Side-chain changes in a nanobody against a DUF465 domain-containing protein

The target was a DUF465 domain-containing protein from Thermodesulfobacteriota: MEPRDEAIAKILVKESEEFRREMEAHQRYERILEELNRRPHLTPEEEMERKKIQKLKLAGKDRMARMILAYRKAHPEVGS

The starting nanobody, numbered sequentially and not by an antibody scheme, was: EVQLVESGGGLVQAGGSLRLSCVASGITLSSNLMAWYRQPPGNERDWVATILNKYTQYADSVKGRFTVSRDNAKNTLYLQMNSLEPEDTATYYCWDNVNSIWGQGTLVTVSS

Folding the sequences together gives this model.
Amino acid sequence: MEPRDEAIAKILVKESEEFRREMEAHQRYERILEELNRRPHLTPEEEMERKKIQKLKLAGKDRMARMILAYRKAHPEVGS
Amino acid sequence: EVQLVESGGGLVQAGGSLRLSCVASGITLSSNLMAWYRQPPGNERDWVATILNKYTQYADSVKGRFTVSRDNAKNTLYLQMNSLEPEDTATYYCWDNVNSIWGQGTLVTVSS
Repeated sequence: MEPRDEAIAKILVKESEEFRREMEAHQRYERILEELNRRPHLTPEEEMERKKIQKLKLAGKDRMARMILAYRKAHPEVGS
Repeated sequence: EVQLVESGGGLVQAGGSLRLSCVASGITLSSNLMAWYRQPPGNERDWVATILNKYTQYADSVKGRFTVSRDNAKNTLYLQMNSLEPEDTATYYCWDNVNSIWGQGTLVTVSS
């Protein structure tokens, strides 16, 4: 993440409930994936589940990136 | 139209139990990351519990007292709340991360 986008993310954590909820959801996905990634062997069903959870996590990151972009466009001076 | 509707709130004495329900329409809950949040009077919403498939996670303040579960046949999310404390007084909301939607909330009041 570029320094300007990181600064905007810190602002959104304080000002946007929607952004905070997405960050919290990201942490929940990460906790599940850490548990799955520590297992030495996964069944084919568990591998499919891990891939689906990874996609859900990525979709959440994309939503947060769009919020950062929208904020940057509305506040071009931030991160200077 | 996608909608979440909570129910089951009410007035209960400390030490008591309640079960909250969240019924979904227009979506299937079974594969979504779903969460319960609560908003105490005059405060922001706080995370309570999360469920995704068989995985559940709880805030430290409710661990061991609250249980989140899901009934896929009824497209319903539940929160079983036991050993309630006055600090649990709040409006409880369910949240669907995938669709970015909240229910309207259900008030739980725990009296001493």

All structures and effects on binding were computed predictions, not laboratory measurements.

The binder carrying Leu33→Ser + Asn97→Glu was predicted to fall far short of the starting design, the initial running best. In CDR1, Ser33 added a hydrogen bond to leucine's contact with target Tyr29. In CDR3, Glu97 paired with target Arg28 but gave up asparagine's hydrogen bonds to target Glu22 and Arg63, a loss that may have outweighed the gains.

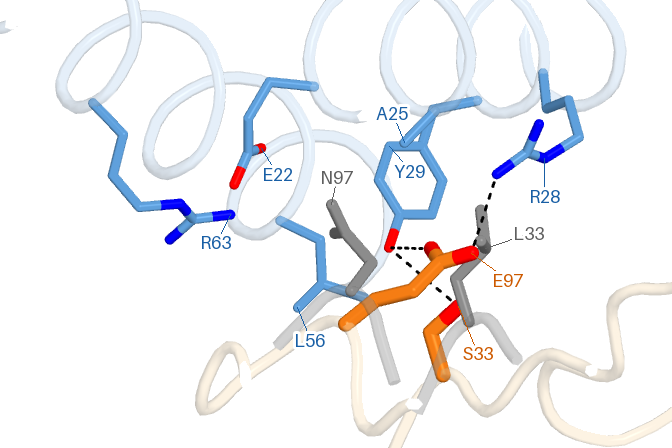
Leu33→Ser + Asn97→Glu (old side chains gray, new orange) with target Glu22, Arg28, Tyr29 and Arg63 (blue). The close-ups each come from a single predicted structure, whose polar contacts are dashed; the discussion ignores those that don't recur across predictions.

For the Trp95→Pro + Asn97→Leu mutant, predicted affinity fell. Trp95 had rested against target Arg21 and Ala25, whereas proline found no lasting partner. Leu97 exchanged asparagine's hydrogen bonds for contact with target Leu56, and the binder docked differently, suggesting that the original CDR3 residues helped orient it.

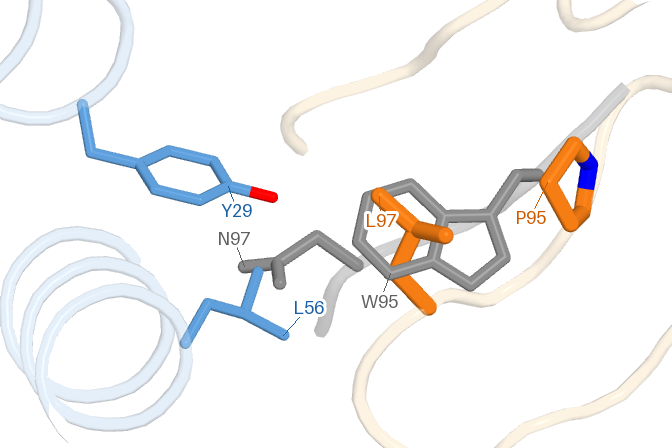
Trp95→Pro + Asn97→Leu with target Tyr29 and Leu56, the old binder superimposed on the new pose.

Under Leu33→Ser + Leu52→Arg, modelled binding was much worse. Leu52 in CDR2 had lain against target Tyr29, Ile32 and Ile53, a hydrophobic patch that would probably accommodate a charge poorly. The mutant could not be placed reliably, so its contacts were unknown.

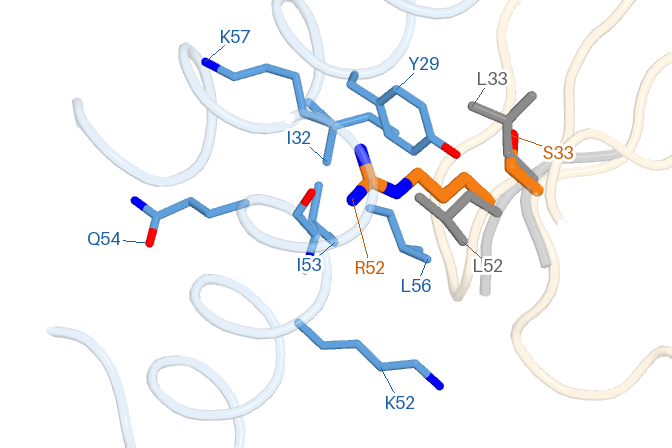
Leu33→Ser + Leu52→Arg overlaid on the earlier pose, with target Tyr29, Ile32 and Ile53.

The predicted effect of Ser31→Asp + Leu33→Ser was strongly unfavorable. These CDR1 positions had supplied a hydrogen bond to target Lys52 and packing against target Tyr29. Aspartate could in principle pair with the lysine, but no dependable complex emerged to explain the result.

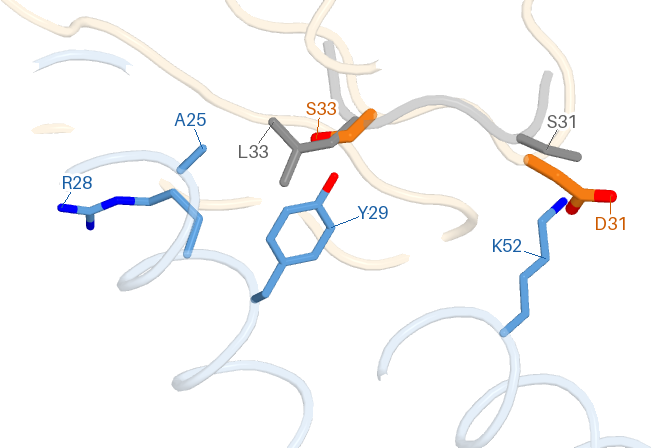
Ser31→Asp + Leu33→Ser overlaid on the earlier pose, with target Tyr29 and Lys52.

The binder carrying Leu33→Val + Tyr55→Lys was predicted to underperform the running best by a wide margin. Tyr55 in CDR2 had covered target Ile32 and Leu36 and hydrogen-bonded to target Glu49. The mutant's placement was uncertain, but losing the aromatic ring while shortening residue 33 plausibly removed useful packing.

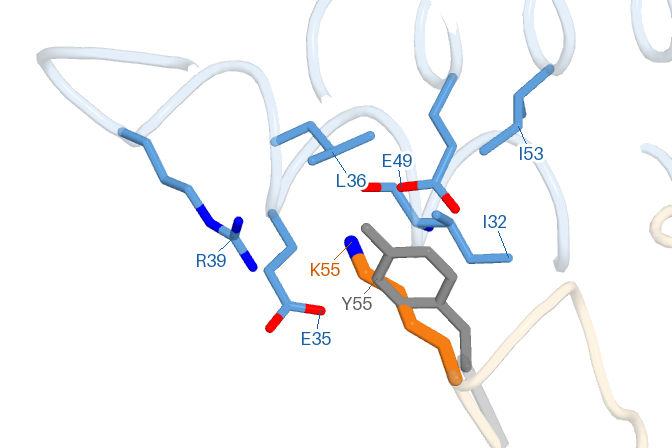
Tyr55→Lys overlaid on the earlier pose, with target Ile32, Leu36 and Glu49.

For Thr50→Trp + Ser100→Lys, computed affinity dropped. Trp50 in CDR2 kept threonine's contact with target Arg28 and reached Ile32, while Lys100 in CDR3 formed a salt bridge with target Glu22, which serine had only grazed. However, binder Tyr37 and Tyr55 lost their hydrogen bonds to target Glu24 and Glu49, perhaps because the bulky indole altered the fit.

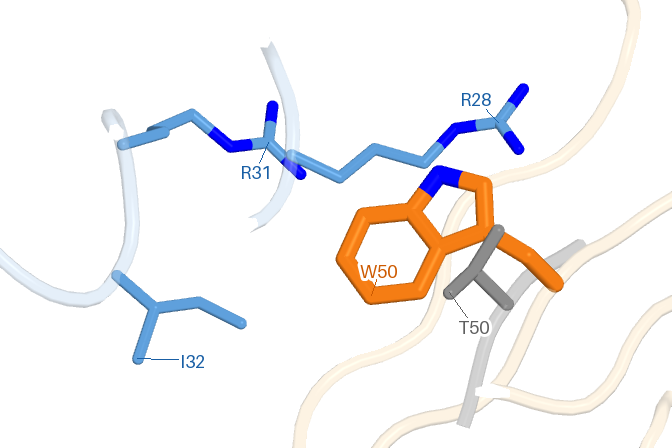
Thr50→Trp with target Arg28, Arg31 and Ile32.

Under Asn53→Phe + Ser100→Arg, predicted binding was better, and this mutant became the running best. In CDR2, Phe53 replaced a hydrogen bond to target Glu49 with packing across Glu49, Lys52 and Ile53. Arg100 formed salt bridges with target Glu18 and Glu22, despite lying against the like-charged Arg63. Elsewhere, binder Lys54 gained a salt bridge with target Glu46. Both nonpolar burial and charge pairing may have helped, although their contributions were not separated.

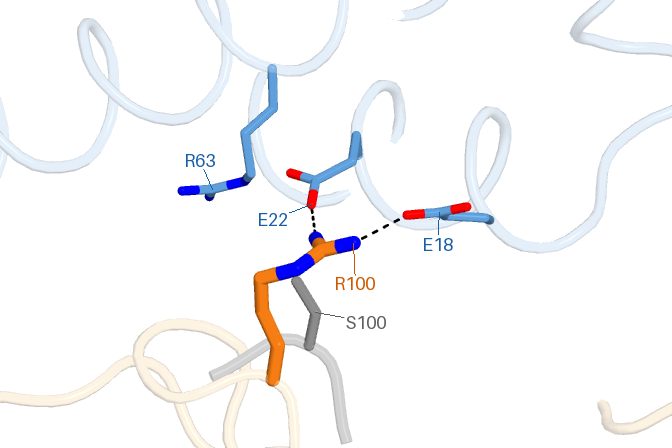
Ser100→Arg with target Glu18, Glu22 and Arg63.

Asn97→Glu + Val98→Asn was evaluated on this new background, and the prediction was unfavorable. Asn97 by now made only glancing contacts; glutamate paired with target Arg63 but also sat near the acidic Glu22. Asn98 largely lost valine's contact with target Leu56. Repulsion and reduced packing in CDR3 were both possible causes.

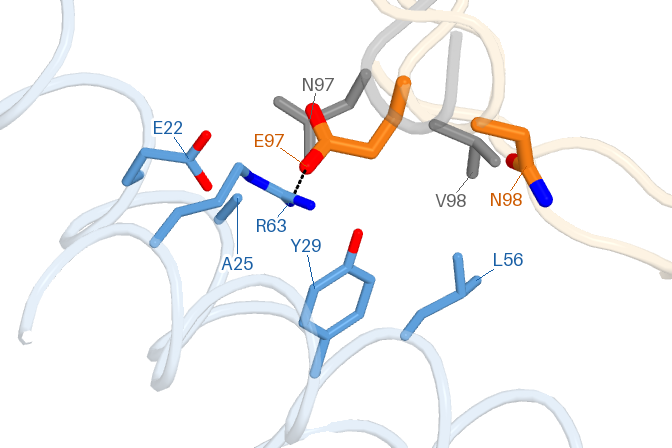
Asn97→Glu + Val98→Asn with target Glu22, Leu56 and Arg63.

The binder carrying Phe53→His + Arg100→Lys was predicted to bind far more weakly than the running best. His53 still touched target Glu49 but no longer Lys52 or Ile53, and Lys100 kept the salt bridge to target Glu22 but not Glu18. Although the changes looked conservative, a more polar ring and a narrower charged group apparently engaged less of the site.

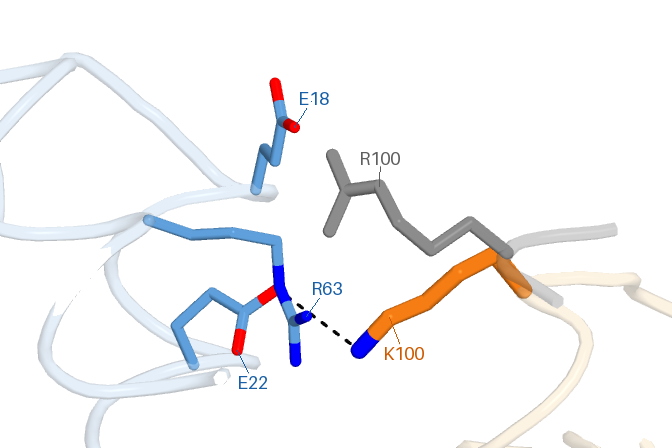
Arg100→Lys with target Glu18, Glu22 and Arg63.

For Leu33→Ser + Val98→Asp, predicted affinity rose, and both changes joined the running best. Asp98 traded packing against target Leu56 for a salt bridge with Lys52. Ser33 gave up contact with target Ala25 but stayed against Tyr29 and hydrogen-bonded to it, while binder Tyr37 gained a hydrogen bond to target Arg28. Since Ser33 had appeared in much poorer mutants, its value probably depended on the accompanying residues, or the gain came from Asp98.

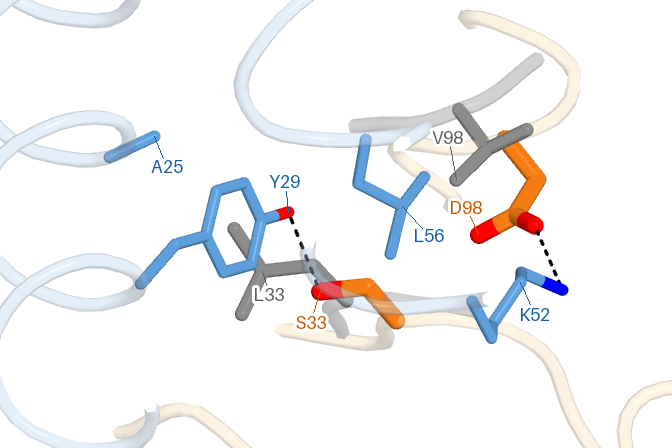
Leu33→Ser + Val98→Asp with target Ala25, Tyr29, Lys52 and Leu56.

Under Ser33→Phe + Gln57→Asp, modelled binding was worse. Phe33 spread over target Ala25, Arg28 and Tyr29 but lacked serine's hydrogen bond. In CDR2, Asp57 formed a salt bridge with target Arg28, whereas glutamine had bonded to that residue's backbone and packed against it and Ile32. The new contacts seemingly did not repay those lost.

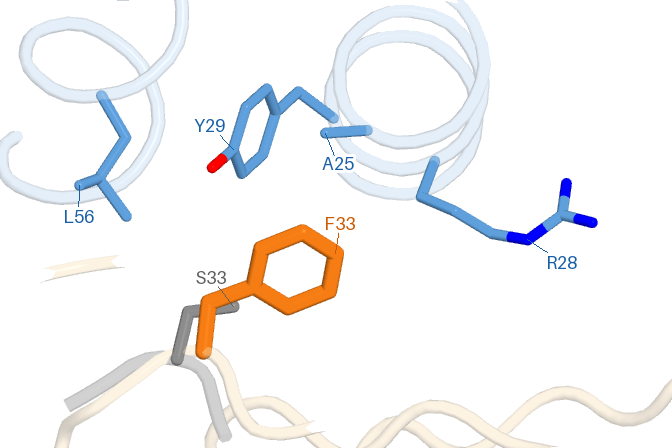
Ser33→Phe with target Ala25, Arg28 and Tyr29.

The computed effect of Gln57→Lys + Arg100→His was strongly unfavorable. No reliable binding arrangement was found. Judging from the old contacts, Lys57 would have brought positive charge beside target Arg28, and a shorter, mostly neutral histidine would have struggled to maintain the salt bridges to target Glu18 and Glu22.

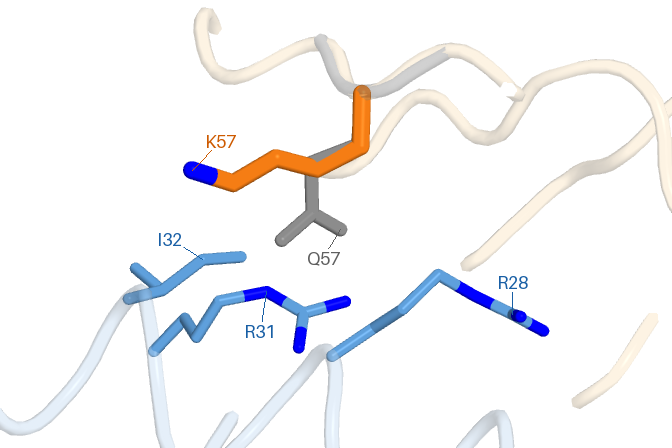
Gln57→Lys overlaid on the earlier pose, with target Arg28, Arg31 and Ile32.

The binder carrying Leu52→Ile + Gln57→Thr roughly matched the running best in predicted binding and was not carried forward. Ile52 retained target Ile53 but lost Tyr29 and Leu56, while Thr57 retained target Ile32 but lost Arg28. Those lost contacts, including the backbone hydrogen bond, therefore appeared dispensable when some nonpolar packing remained.

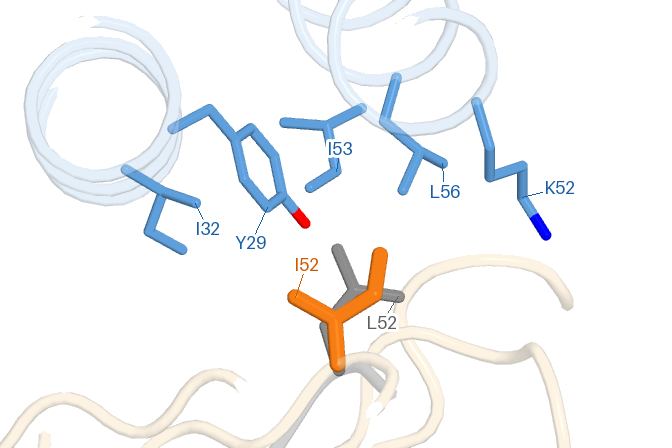
Leu52→Ile with target Tyr29, Ile53 and Leu56.

For Leu52→Ile + Phe53→Ser, expected affinity fell sharply. The binder shifted, neither new residue held a stable contact, and its Ser31 lost a backbone hydrogen bond to target Lys52. Because Ile52 had just been tolerated, removing the ring that covered target Glu49 and Lys52 was the likelier cause.

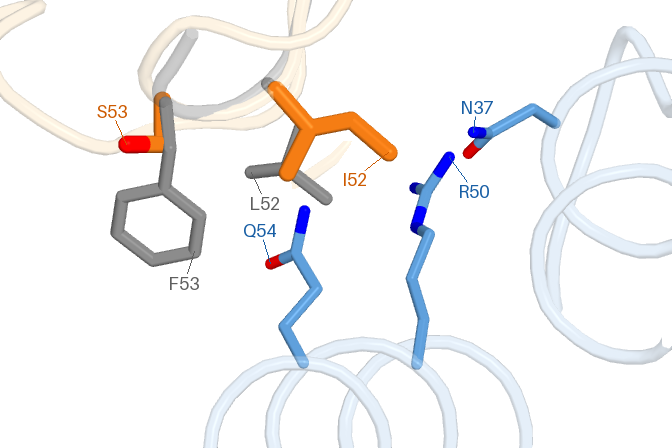
Leu52→Ile + Phe53→Ser with target Asn37, Arg50 and Gln54, the old binder superimposed on the new pose.

Under Ser33→Leu + Phe53→Asn, which restored the starting residues at both positions, predicted binding was much worse. Leu33 touched target Tyr29 without a hydrogen bond, and Asn53 bonded to target Glu49 but left Lys52 uncovered. Binder Leu52 and Tyr55 also lost contacts, suggesting a looser fit across CDR2.

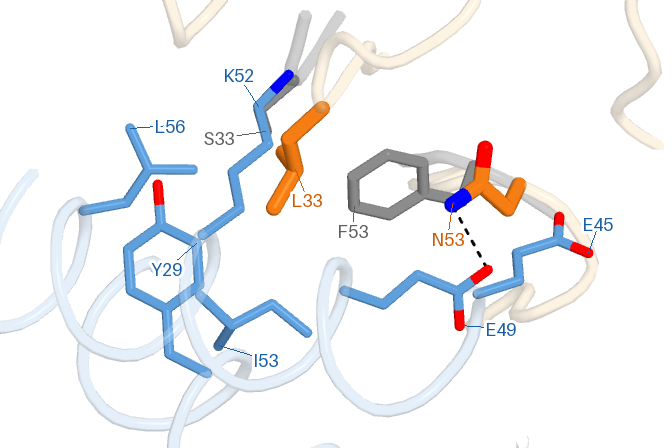
Ser33→Leu + Phe53→Asn with target Tyr29, Glu49 and Lys52.

The prediction for Thr50→Ser + Phe53→Gly was strongly unfavorable. The complex could not be modelled with confidence. Thr50 had only brushed target Arg28, so the loss more probably arose from glycine, which removed the ring's packing against target Glu49 and Lys52 and may have made the loop more flexible.

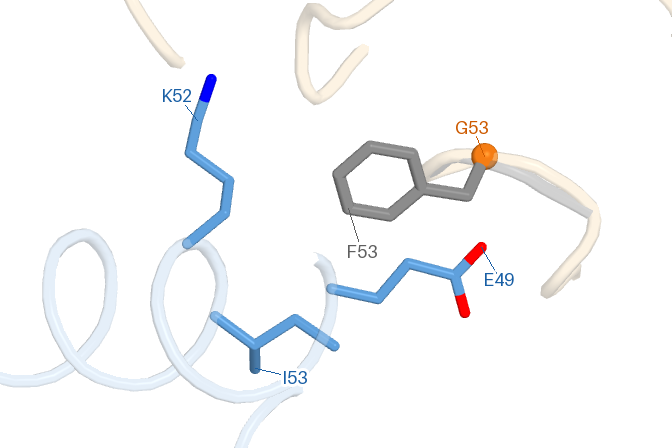
Phe53→Gly overlaid on the earlier pose, with target Glu49, Lys52 and Ile53.

The binder carrying Ser31→Asp + Phe53→Asn was predicted to trail far behind the running best. Both replaced residues had engaged target Lys52, through a backbone hydrogen bond and packing respectively, and the mutant had no trustworthy placement. Each change had already featured in a large loss, so neither could be singled out.

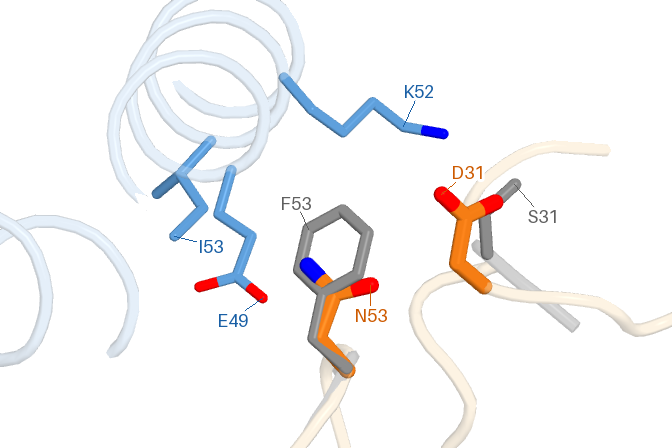
Ser31→Asp + Phe53→Asn overlaid on the earlier pose, with target Glu49, Lys52 and Ile53.

The best design overall carried Leu33→Ser + Asn53→Phe + Val98→Asp + Ser100→Arg, had a confidently modelled interface and was predicted to bind far better than the start: EVQLVESGGGLVQAGGSLRLSCVASGITLSSNSMAWYRQPPGNERDWVATILFKYTQYADSVKGRFTVSRDNAKNTLYLQMNSLEPEDTATYYCWDNDNRIWGQGTLVTVSS

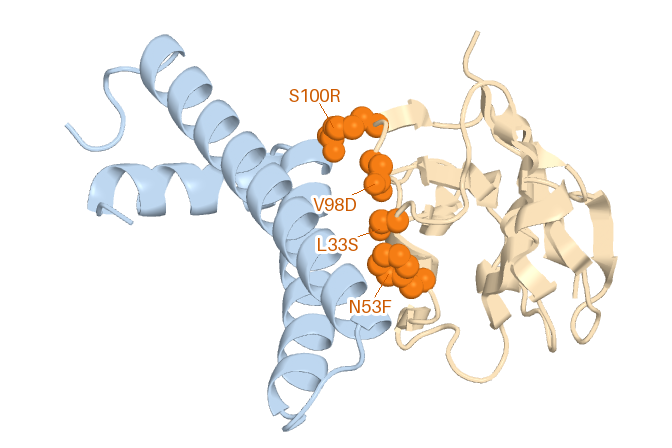
The final complex, with the target pale blue, the binder pale orange and the side chains changed from the start as orange spheres.

Overall, the predictions favored nonpolar and aromatic CDR2 residues against this helical target: leucine or isoleucine at binder position 52 against target Ile53, Phe53 over target Glu49 and Lys52, and Tyr55 against target Ile32 and Leu36. In CDR3 they favored complementary charges, with Asp98 facing target Lys52 and Arg100 spanning target Glu18 and Glu22. Binder Ser33 and Asn97 offered hydrogen bonds to target Tyr29, and binder Ser31 a backbone bond to target Lys52. Binder Tyr37, Trp47, Trp95 and Trp102 provided aromatic surface for target Arg21 or Arg28, while framework Glu44 and Arg45 engaged target Arg20 and Glu17.

The predictions disfavored small or polar residues at binder position 53, positive charge at 52, 55 or 57, aspartate at 31, glutamate at 97, bulky rings at 33 or 50, proline at 95, and replacement of Arg100, even by lysine. Because every mutant combined two changes, these single-position preferences remained inferences.